# Fitting a minibinder to an oligopeptide transport protein

The surface this minibinder covers is a patch of helices and connecting loops, where tyrosines and other hydrophobic side chains lie among charged ones. It belongs to a protein of an oligopeptide transport system from Eubacteriales.

Target sequence: MELLNINEVKKVYKLKNKEKLYAVDGVSLNIKKGKCVGLVGESGCGKSTLGKMILGIEDITDGSIVFKGKKVGDIKRKDLLRKELQMVFQDSLSAVNRRSTVLEIIGEPLSNFYKLSKEDTIKRVEELLEKVGMNRSDKNKFPHQFSGGQLQRICIARALALSPSLLVLDEPLSSLDISIQAQILNLLSDLKKDLDLTYILISHDLEAVYYLSDSIVVMYKGKIMEHIEDIKDFYEMKHPYTKRLLASSYQYRSKVDDVIEEVNNCESIDGCPYFNRCINARDICKENSPKLVEVSEGHKVACHYA

Starting binder, 71 residues: QEGLTDDERFAALWHSFHDWTRRQLAAGESDIPFFSEAFQIAVDYIDAETPAEKRRALERLQRFNARMRRQ

This is the structural model for those sequences.
């Protein structure tokens, strides 16, 4: 069952010099209930913008995003469907109100969308704390009394407060040390199974994506460059950019990592977004943007030579 | 099955690694320290220019899987 349908979505910002920035430039993607889709790419590739458009936080310039049969732009602020779309933001740890108790932090969505009694709010927050592996008594503590990993569990609990069906995880492991990252990945995996959640995992960490995700989507300059529907087939990656991302996250030298960043001297306006960095670039790559086409079952690549 | 291609053999070995990682996650193991090595083997296989290079990456994955399972 498809929970979310993204249909040729664009997000365009106007720059100071009247130029346009296509932050998301014709993205189509369908997300099935109960799955985790890993959304990867370099900083500025459009993945966080896409996540915000899914949540209705950013307006859509063109195309559509449909959640459970309704366009996200048509979902009103107090609609029950709005509550099913929640996000753990990249900056959530740093943005936590240090003067609020855990009860206030986790309960804020509840007070904004429901008229629960104080007793019912406390019960819900205590349940959420236990779901994220914390103690009920932690509800009375302040953020400074917790480690970064514990604060991340609290932020996850807040995102779960309204019982979402779709959770966007925007760099949820950034700024955590390696041992804490594994604990949070295990928590997210358990929550997905126990609560029948659907995830969009925004990350630059391919190992974390492989750990948690069912499929992987690679973005570059607002476009999907490669989509592998079954993460177990990750090794079949074909796009030069995807190979570059793998090489940059991996400490051993690779043939891809030896390729010079500046391969071509000119940008491609109408061609492949990766043209100026691609060692395999040919004249057609400069002139024609490759379409995202299926090269094998469950594997799509936007490359003329894939 | 007899006569598997190098690609089919690599796929089988990689899927075995994948299934192992999922079982470790289900068992509550929080540290799978071998992802970097596995990813390098995959890159070397994908980028192999000769059958001999493919076979070497294949053999590396086979040994990697054997080491991983002995823990």
């Amino acid at each position: 069952m498809e929970l979310l349908n993204i249909n040729e979505v664009k997000k365009v910002y106007k720059l100071k010099n009247k130029e346009k920035l296509y932050a998301v430039d014709g993205v189509s993607l369908n997300i099935k209930k109960g799955k985790c889709v890993g959304l990867v790419g370099e900083s500025g590739c459009g993945k966080s913008t896409l996540g915000k458009m899914i949540l209705g936080i950013e307006d859509i310039t063109d195309g559509s995003i449909v959640f459970k049969g309704k366009k996200v732009g048509d979902i009103k602020r107090k609609d029950l469907l709005r509550k099913e779309l929640q996000m753990v933001f990249q900056d959530s740890l740093s943005a936590v109100n240090r003067r609020s108790t855990v009860l206030e932090i986790i309960g804020e969505p509840l007070s904004n969308f429901y008229k629960l009694s104080k007793e019912d709010t406390i019960k819900r927050v205590e349940e959420l704390l236990e779901k994220v592996g914390m103690n009920r008594s932690d509800k009375n503590k302040f953020p400074h009394q917790f480690s970064g990993g514990q604060l991340q569990r609290i932020c996850i609990a807040r995102a779960l407060a309204l019982s979402p069906s779709l959770l966007v995880l925007d760099e949820p492991l950034s700024s955590l040390d390696i041992s804490i990252q594994a604990q949070i990945l295990n928590l997210l995996s358990d929550l997905k199974k126990d609560l029948d959640l659907t995830y969009i995992l925004i990350s630059h960490d391919l190992e974390a994506v492989y750990y948690l995700s069912d499929s992987i989507v690679v973005m570059y300059k607002g476009k999907i460059m490669e989509h592998i529907e079954d993460i177990k087939d990750f090794y079949e990656m074909k796009h030069p950019y995807t190979k570059r991302l793998l090489a940059s996250s991996y400490q051993y030298r690779s043939k891809v990592d030896d390729v010079i960043e500046e391969v071509n001297n000119c940008e491609s306006i109408d061609g492949c977004p990766y043209f100026n960095r691609c060692i395999n670039a040919r004249d057609i790559c400069k002139e024609n943007s490759p379409k995202l086409v299926e090269v094998s079952e469950g594997h799509k690549v936007a490359c003329h030579y894939a | 099955q007899e006569g598997l291609t190098d690609d089919e053999r690599f796929a089988a070995l990689w899927h075995s690694f994948h299934d192992w990682t999922r079982r470790q996650l289900a068992a509550g193991e929080s540290d799978i320290p071998f992802f970097s090595e596995a990813f390098q083997i995959a890159v070397d296989y994908i980028d192999a220019e000769t059958p001999a290079e493919k076979r070497r990456a294949l053999e590396r994955l086979q040994r990697f899987n054997a080491r991983m399972r002995r823990q």

Every structure and every effect on binding here is computed, not measured.

The starting binder meets the target through its first two helices. On helix 1, Trp14 and His18 hydrogen-bond to the target's Tyr210, while Arg22 bonds to the nearby target backbone. On helix 2, Phe39 and Ile46 make hydrophobic contacts, and Asp47 forms a salt bridge with the target's Lys243.

Each candidate is built from and compared with the parent sequence, meaning the best design so far. Residues numbered up to 71 are the binder's, and higher numbers are the target's.

## His18 to Arg and Leu61 to Met

The first candidate combines His18 to Arg with Leu61 to Met. It is predicted to bind far more weakly than the parent sequence.

His18 lies against the target's Tyr210 and Lys232, whereas Leu61, on helix 3, has no lasting contact. The variant cannot be placed reliably on the target. A long, positive arginine may be a poor neighbor for Lys232, though the methionine could also contribute.

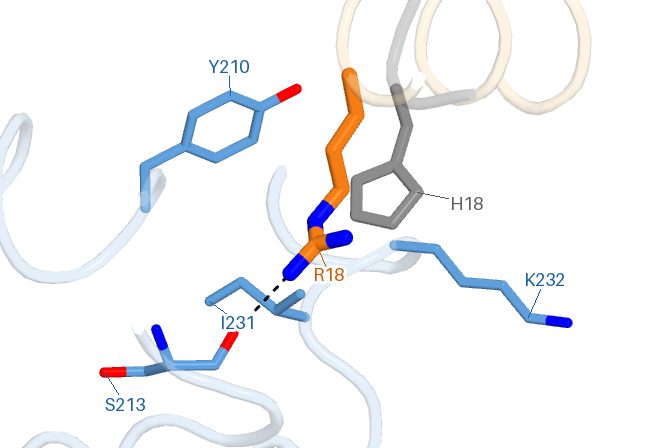
His18 to Arg, with the old side chain in gray, the new one in orange, and the target's Tyr210, Ser213, Ile231 and Lys232 in blue. Here and below, any dashes link polar atoms that lie close in one sampled model; the text counts only contacts that most of the models share.

## Phe39 to Tyr

The Phe39 to Tyr variant should bind the target much less tightly than the parent sequence.

Phe39 nestles among the target's Leu206, Glu207, Tyr210, Phe234 and Leu246. Tyrosine adds only a hydroxyl, yet no convincing bound arrangement emerges. This largely hydrophobic pocket probably tolerates the extra size or polarity poorly.

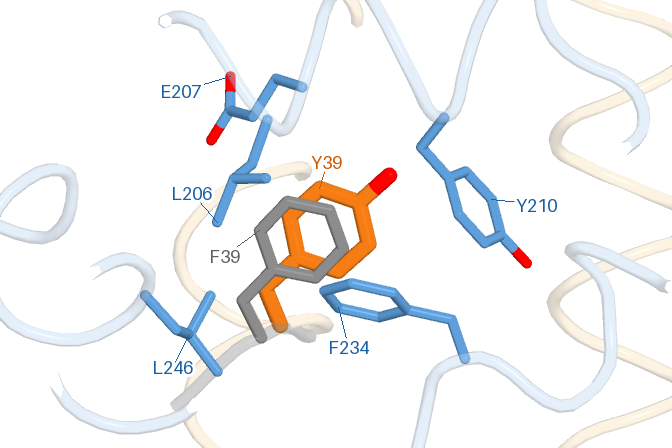
Phe39 to Tyr, overlaid on the parent's pose among the target's Leu206, Tyr210, Phe234 and Leu246.

## Phe17 to Asp and His18 to Glu

With Phe17 to Asp and His18 to Glu, affinity will probably fall sharply.

Phe17 makes no consistent target contact, but replacing His18 removes a ring that both touches and hydrogen-bonds to the target's Tyr210. Adjacent negative charges might also unsettle helix 1. The modelled complex is too uncertain to tell these explanations apart.

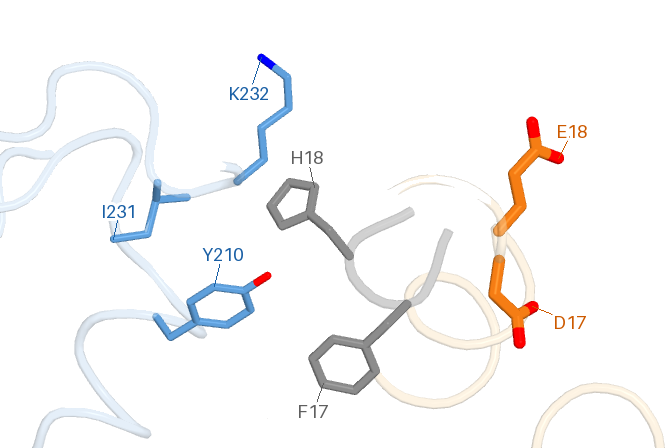
Phe17 to Asp and His18 to Glu, overlaid on the parent's pose near the target's Tyr210, Ile231 and Lys232.

## Trp14 to Ile and Ala42 to Phe

This candidate pairs Trp14 to Ile with Ala42 to Phe. Its computed binding is far weaker than that of the parent sequence.

Trp14 rests against the target's Tyr210 and Tyr235, with hydrogen bonds to Tyr210 and the Lys232 backbone. An isoleucine side chain cannot supply those bonds. On helix 2, little Ala42 already touches Tyr235, so phenylalanine may crowd it. Either change could explain why the variant finds no clear position.

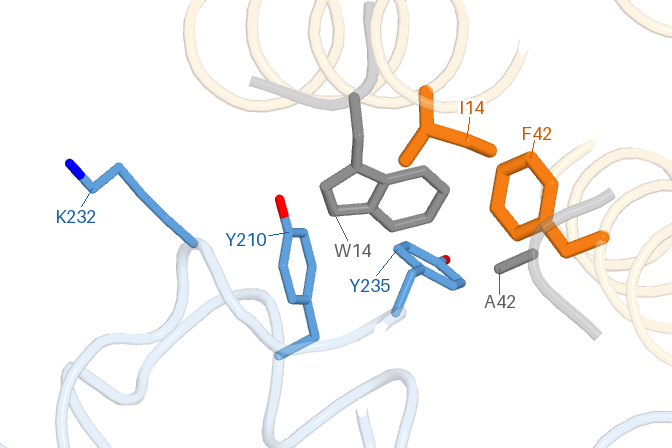
Trp14 to Ile and Ala42 to Phe beside the target's Tyr210, Lys232 and Tyr235.

## Ala42 to Lys and Ile46 to Gly

The variant with Ala42 to Lys and Ile46 to Gly should hold the target far less tightly.

Both original residues touch the target's Tyr235, and Ile46 also reaches Met237 and Lys243. Glycine gives up that hydrophobic surface and tends to loosen helices, while lysine brings a long, charged chain where a methyl group sat. Both are plausible costs, although there is no trustworthy complex to inspect.

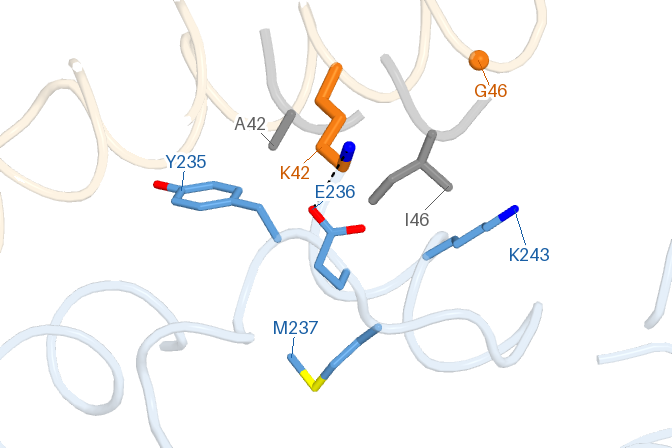
Ala42 to Lys and Ile46 to Gly near the target's Tyr235, Met237 and Lys243.

## Phe39 to Trp

With Phe39 to Trp, affinity is expected to drop steeply.

Tryptophan keeps the aromatic character, but the binder's placement again becomes uncertain. The pocket around the target's Leu206, Phe234 and Leu246 seems sized for phenylalanine, since both larger aromatics fare badly. The starting design remains the parent sequence.

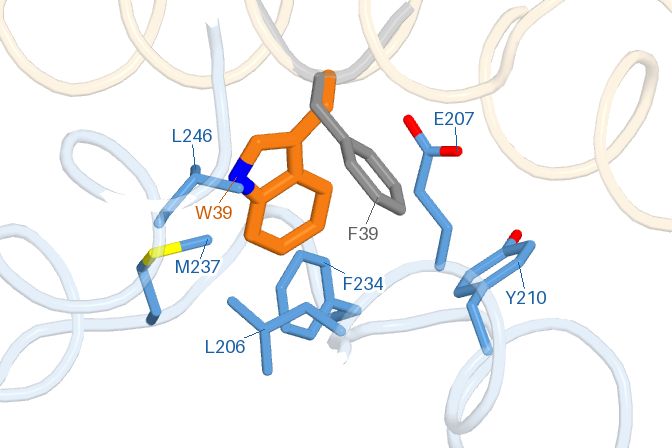
Phe39 to Trp, overlaid on the parent's pose among the target's Leu206, Tyr210, Phe234 and Leu246.

## Gln40 to Ile and Ile46 to Tyr

Next come Gln40 to Ile and Ile46 to Tyr, both on helix 2. This binder is predicted to bind more weakly than the parent sequence.

Position 40 trades contact with the target's Tyr250 for Tyr252. Tyr46 keeps none of isoleucine's steady contacts with Tyr235, Met237 and Lys243, and the binder's Ser36 loses its hydrogen bonds to Glu207. The pair may shift how the helix sits.

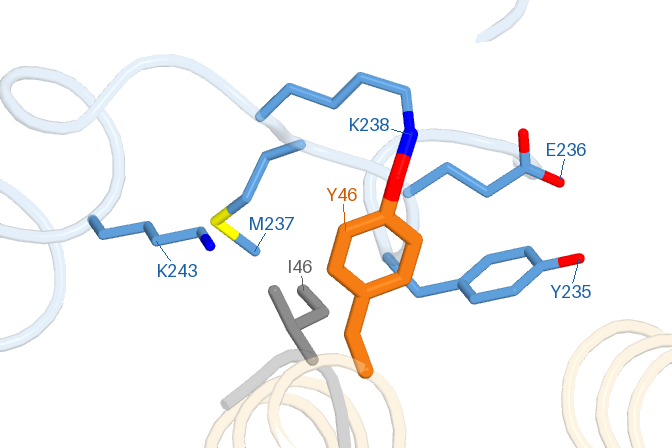
Ile46 to Tyr near the target's Tyr235, Met237 and Lys243.

## Ser30 to Phe and Val43 to Tyr

The variant with Ser30 to Phe and Val43 to Tyr should bind the target more tightly than the parent sequence.

Ser30, in the loop after helix 1, only grazes the target, whereas phenylalanine settles against its Leu185 and Tyr211. On helix 2, Tyr43 retains valine's contact with Leu246 and extends to Ala247 and Tyr252. Broader hydrophobic coverage likely helps, though this candidate cannot apportion the credit. Both substitutions enter the parent sequence.

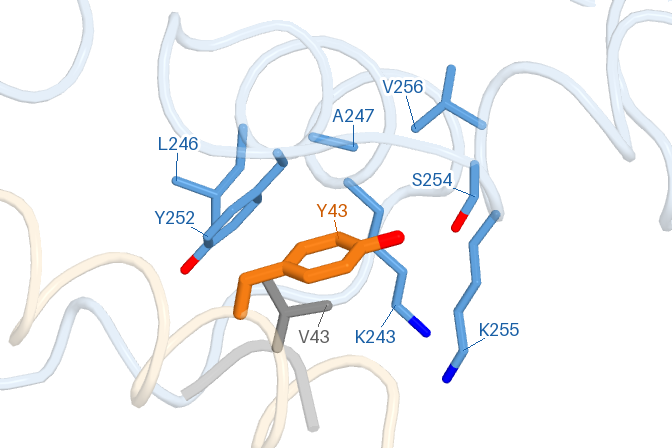
Val43 to Tyr beside the target's Leu246, Ala247 and Tyr252.

## Phe39 to Tyr in the new parent sequence

When Phe39 to Tyr is made in this background, affinity will probably decrease greatly.

This time the contacts can be read. Tyr39 hydrogen-bonds to the target's Ser249 and meets Leu206, Leu246 and Tyr250, but gives up phenylalanine's contacts with Tyr210 and Tyr211. The binder's His18 also stops leaning on Tyr210. The new hydrogen bond apparently does not pay for the rearrangement.

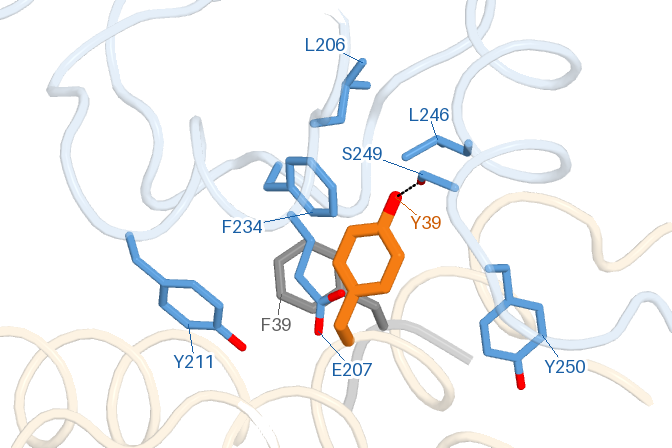
Phe39 to Tyr among the target's Glu207, Tyr211, Phe234 and Ser249.

## Asp47 to Leu

This candidate carries Asp47 to Leu alone. It is modelled as binding more strongly than the parent sequence.

By now Asp47, on helix 2, lacks its original salt bridge and merely brushes the target's Lys255. Leucine lies against Lys243, Ala247 and Tyr252. A lysine has a long hydrocarbon stem, so this patch may suit a nonpolar partner better than a poorly paired charge. Elsewhere, the binder's His15 gains a hydrogen bond to Tyr235. Leu47 is carried forward.

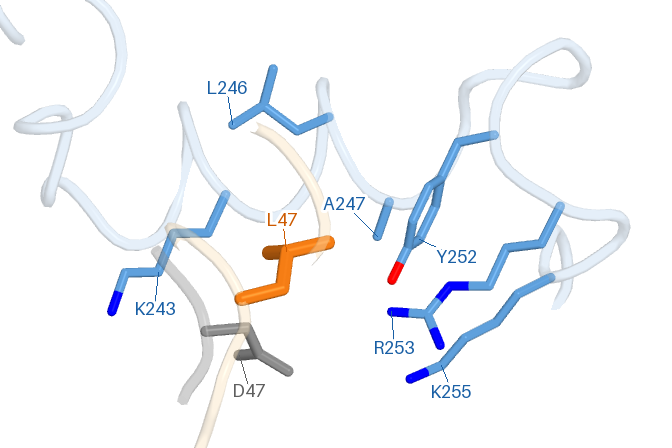
Asp47 to Leu near the target's Lys243, Ala247, Tyr252 and Lys255.

## Tyr43 to Trp

The Tyr43 to Trp variant should bind less tightly than the parent sequence.

In the current parent, Tyr43 touches the target's Phe234 and Leu246. Tryptophan keeps Leu246 and reaches Ala247, Ser249 and Tyr250, but leaves Phe234. It may fit awkwardly despite its wider reach, though the contacts offer no clear explanation.

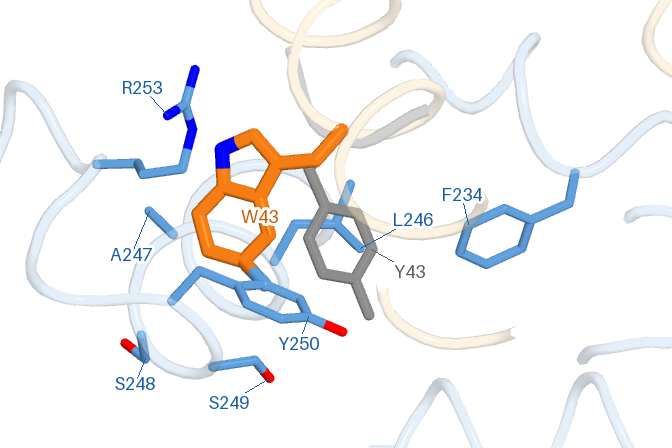
Tyr43 to Trp beside the target's Phe234, Leu246, Ala247 and Tyr250.

## Phe10 to Tyr and Phe30 to Trp

With Phe10 to Tyr and Phe30 to Trp, predicted affinity falls a long way.

Locally, little seems amiss. Position 10, on helix 1, still meets the target's Tyr235, and Trp30 keeps Tyr211 while adding Asn186. However, the hydrogen bonds from the binder's Trp14 to Tyr210 and from His15 to Tyr235 disappear. One or both substitutions may disturb the seating of helix 1.

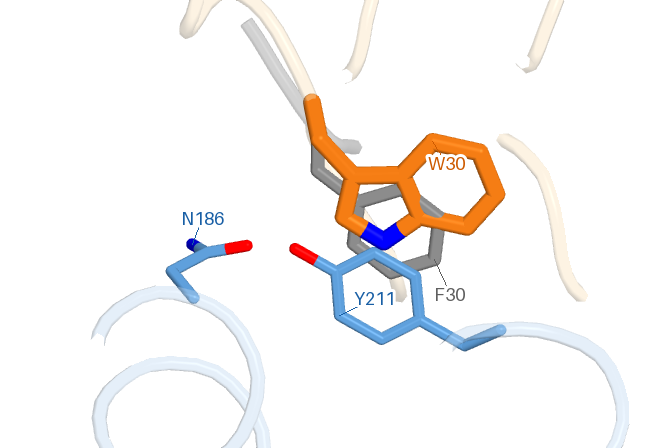
Phe30 to Trp beside the target's Asn186 and Tyr211.

## Tyr43 to Val

Tyr43 to Val restores the starting residue. This binder is expected to bind about as strongly as the parent sequence, which keeps Tyr43.

Valine holds on to the target's Leu246 and loses Phe234, while the binder's Ile32 and Phe35 pick up contacts. The tyrosine thus looks dispensable here. That hints that Phe30 mattered in the earlier pair, although Leu47 has since changed the background.

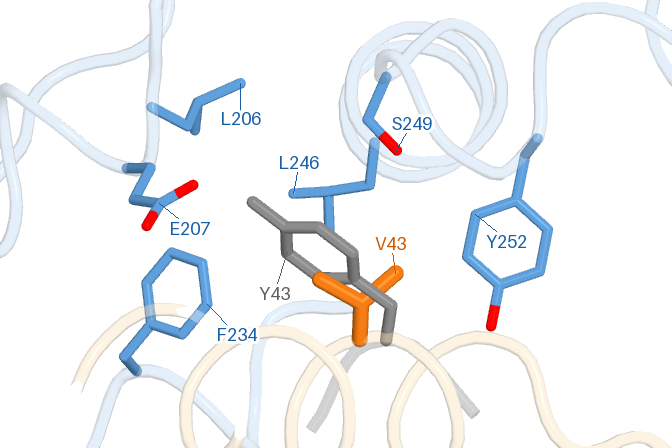
Tyr43 to Val near the target's Phe234, Leu246 and Tyr252.

## Arg22 to Leu and Ile46 to Tyr

The variant with Arg22 to Leu and Ile46 to Tyr should bind far less tightly than the parent sequence.

Arg22 hydrogen-bonds to the target backbone at Tyr210, Tyr211 and Ser213, something leucine's side chain cannot do. Ile46 fits among Phe234, Tyr235, Lys243 and Leu246, where tyrosine may be too bulky. The variant has no dependable bound model, and either substitution could be responsible.

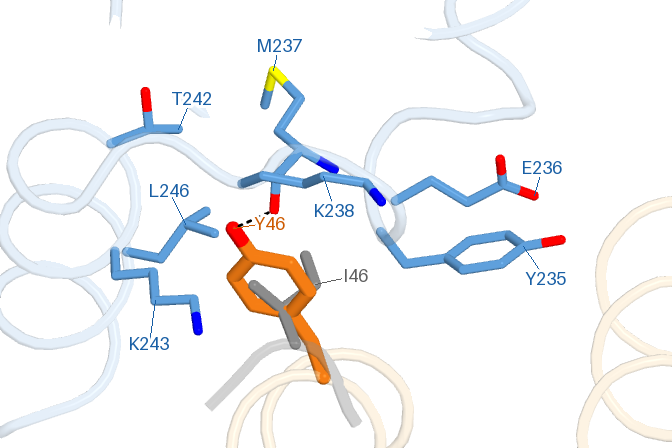
Ile46 to Tyr near the target's Tyr235, Met237, Lys243 and Leu246.

## Phe30 to Leu and Phe35 to Ala

With Phe30 to Leu and Phe35 to Ala, affinity will probably increase.

Leu30 preserves the loop's contact with the target's Tyr211. Phe35, on helix 2, has no stable contact in the parent, yet alanine there touches Tyr211. The binder's Arg22 now lies against that ring too, and Leu25 gains contact with Leu185 and a backbone hydrogen bond to Asn186. Smaller side chains may let this end sit closer, outweighing hydrogen bonds lost at Trp14 and His15. Both substitutions are kept.

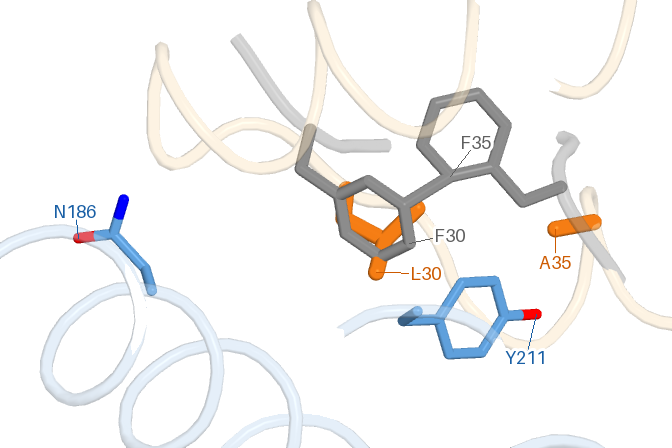
Phe30 to Leu and Phe35 to Ala beside the target's Asn186 and Tyr211.

## What this target wants from a binder

The best design overall carries Ser30 to Leu, Phe35 to Ala, Val43 to Tyr and Asp47 to Leu. It is predicted to bind far better than the start, with a confidently modelled interface.

Final sequence: QEGLTDDERFAALWHSFHDWTRRQLAAGELDIPFASEAFQIAYDYILAETPAEKRRALERLQRFNARMRRQ

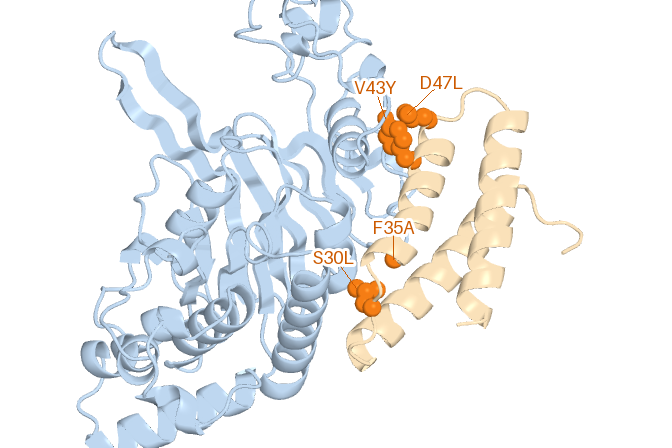
The final complex, with the target in pale blue, the binder in pale orange, and side chains that differ from the start as orange spheres.

The predictions favor a binder organized around the target's Tyr210, Tyr211 and Tyr235. On helix 1, that means rings able to hydrogen-bond at positions 14 and 18, and an arginine at 22 to reach the target backbone, although these were only changed alongside other positions. On helix 2, the clearest preference is phenylalanine at 39, supported by aliphatic side chains at 46 and 47. Position 43 accepts valine or tyrosine. Near the target's Tyr211, leucine at 30 and alanine at 35 are favored together.

The same predictions argue against tyrosine or tryptophan at 39 and tryptophan at 43. Paired substitutions suggest, less firmly, avoiding arginine or glutamate at 18, large side chains at 42, and glycine or tyrosine at 46.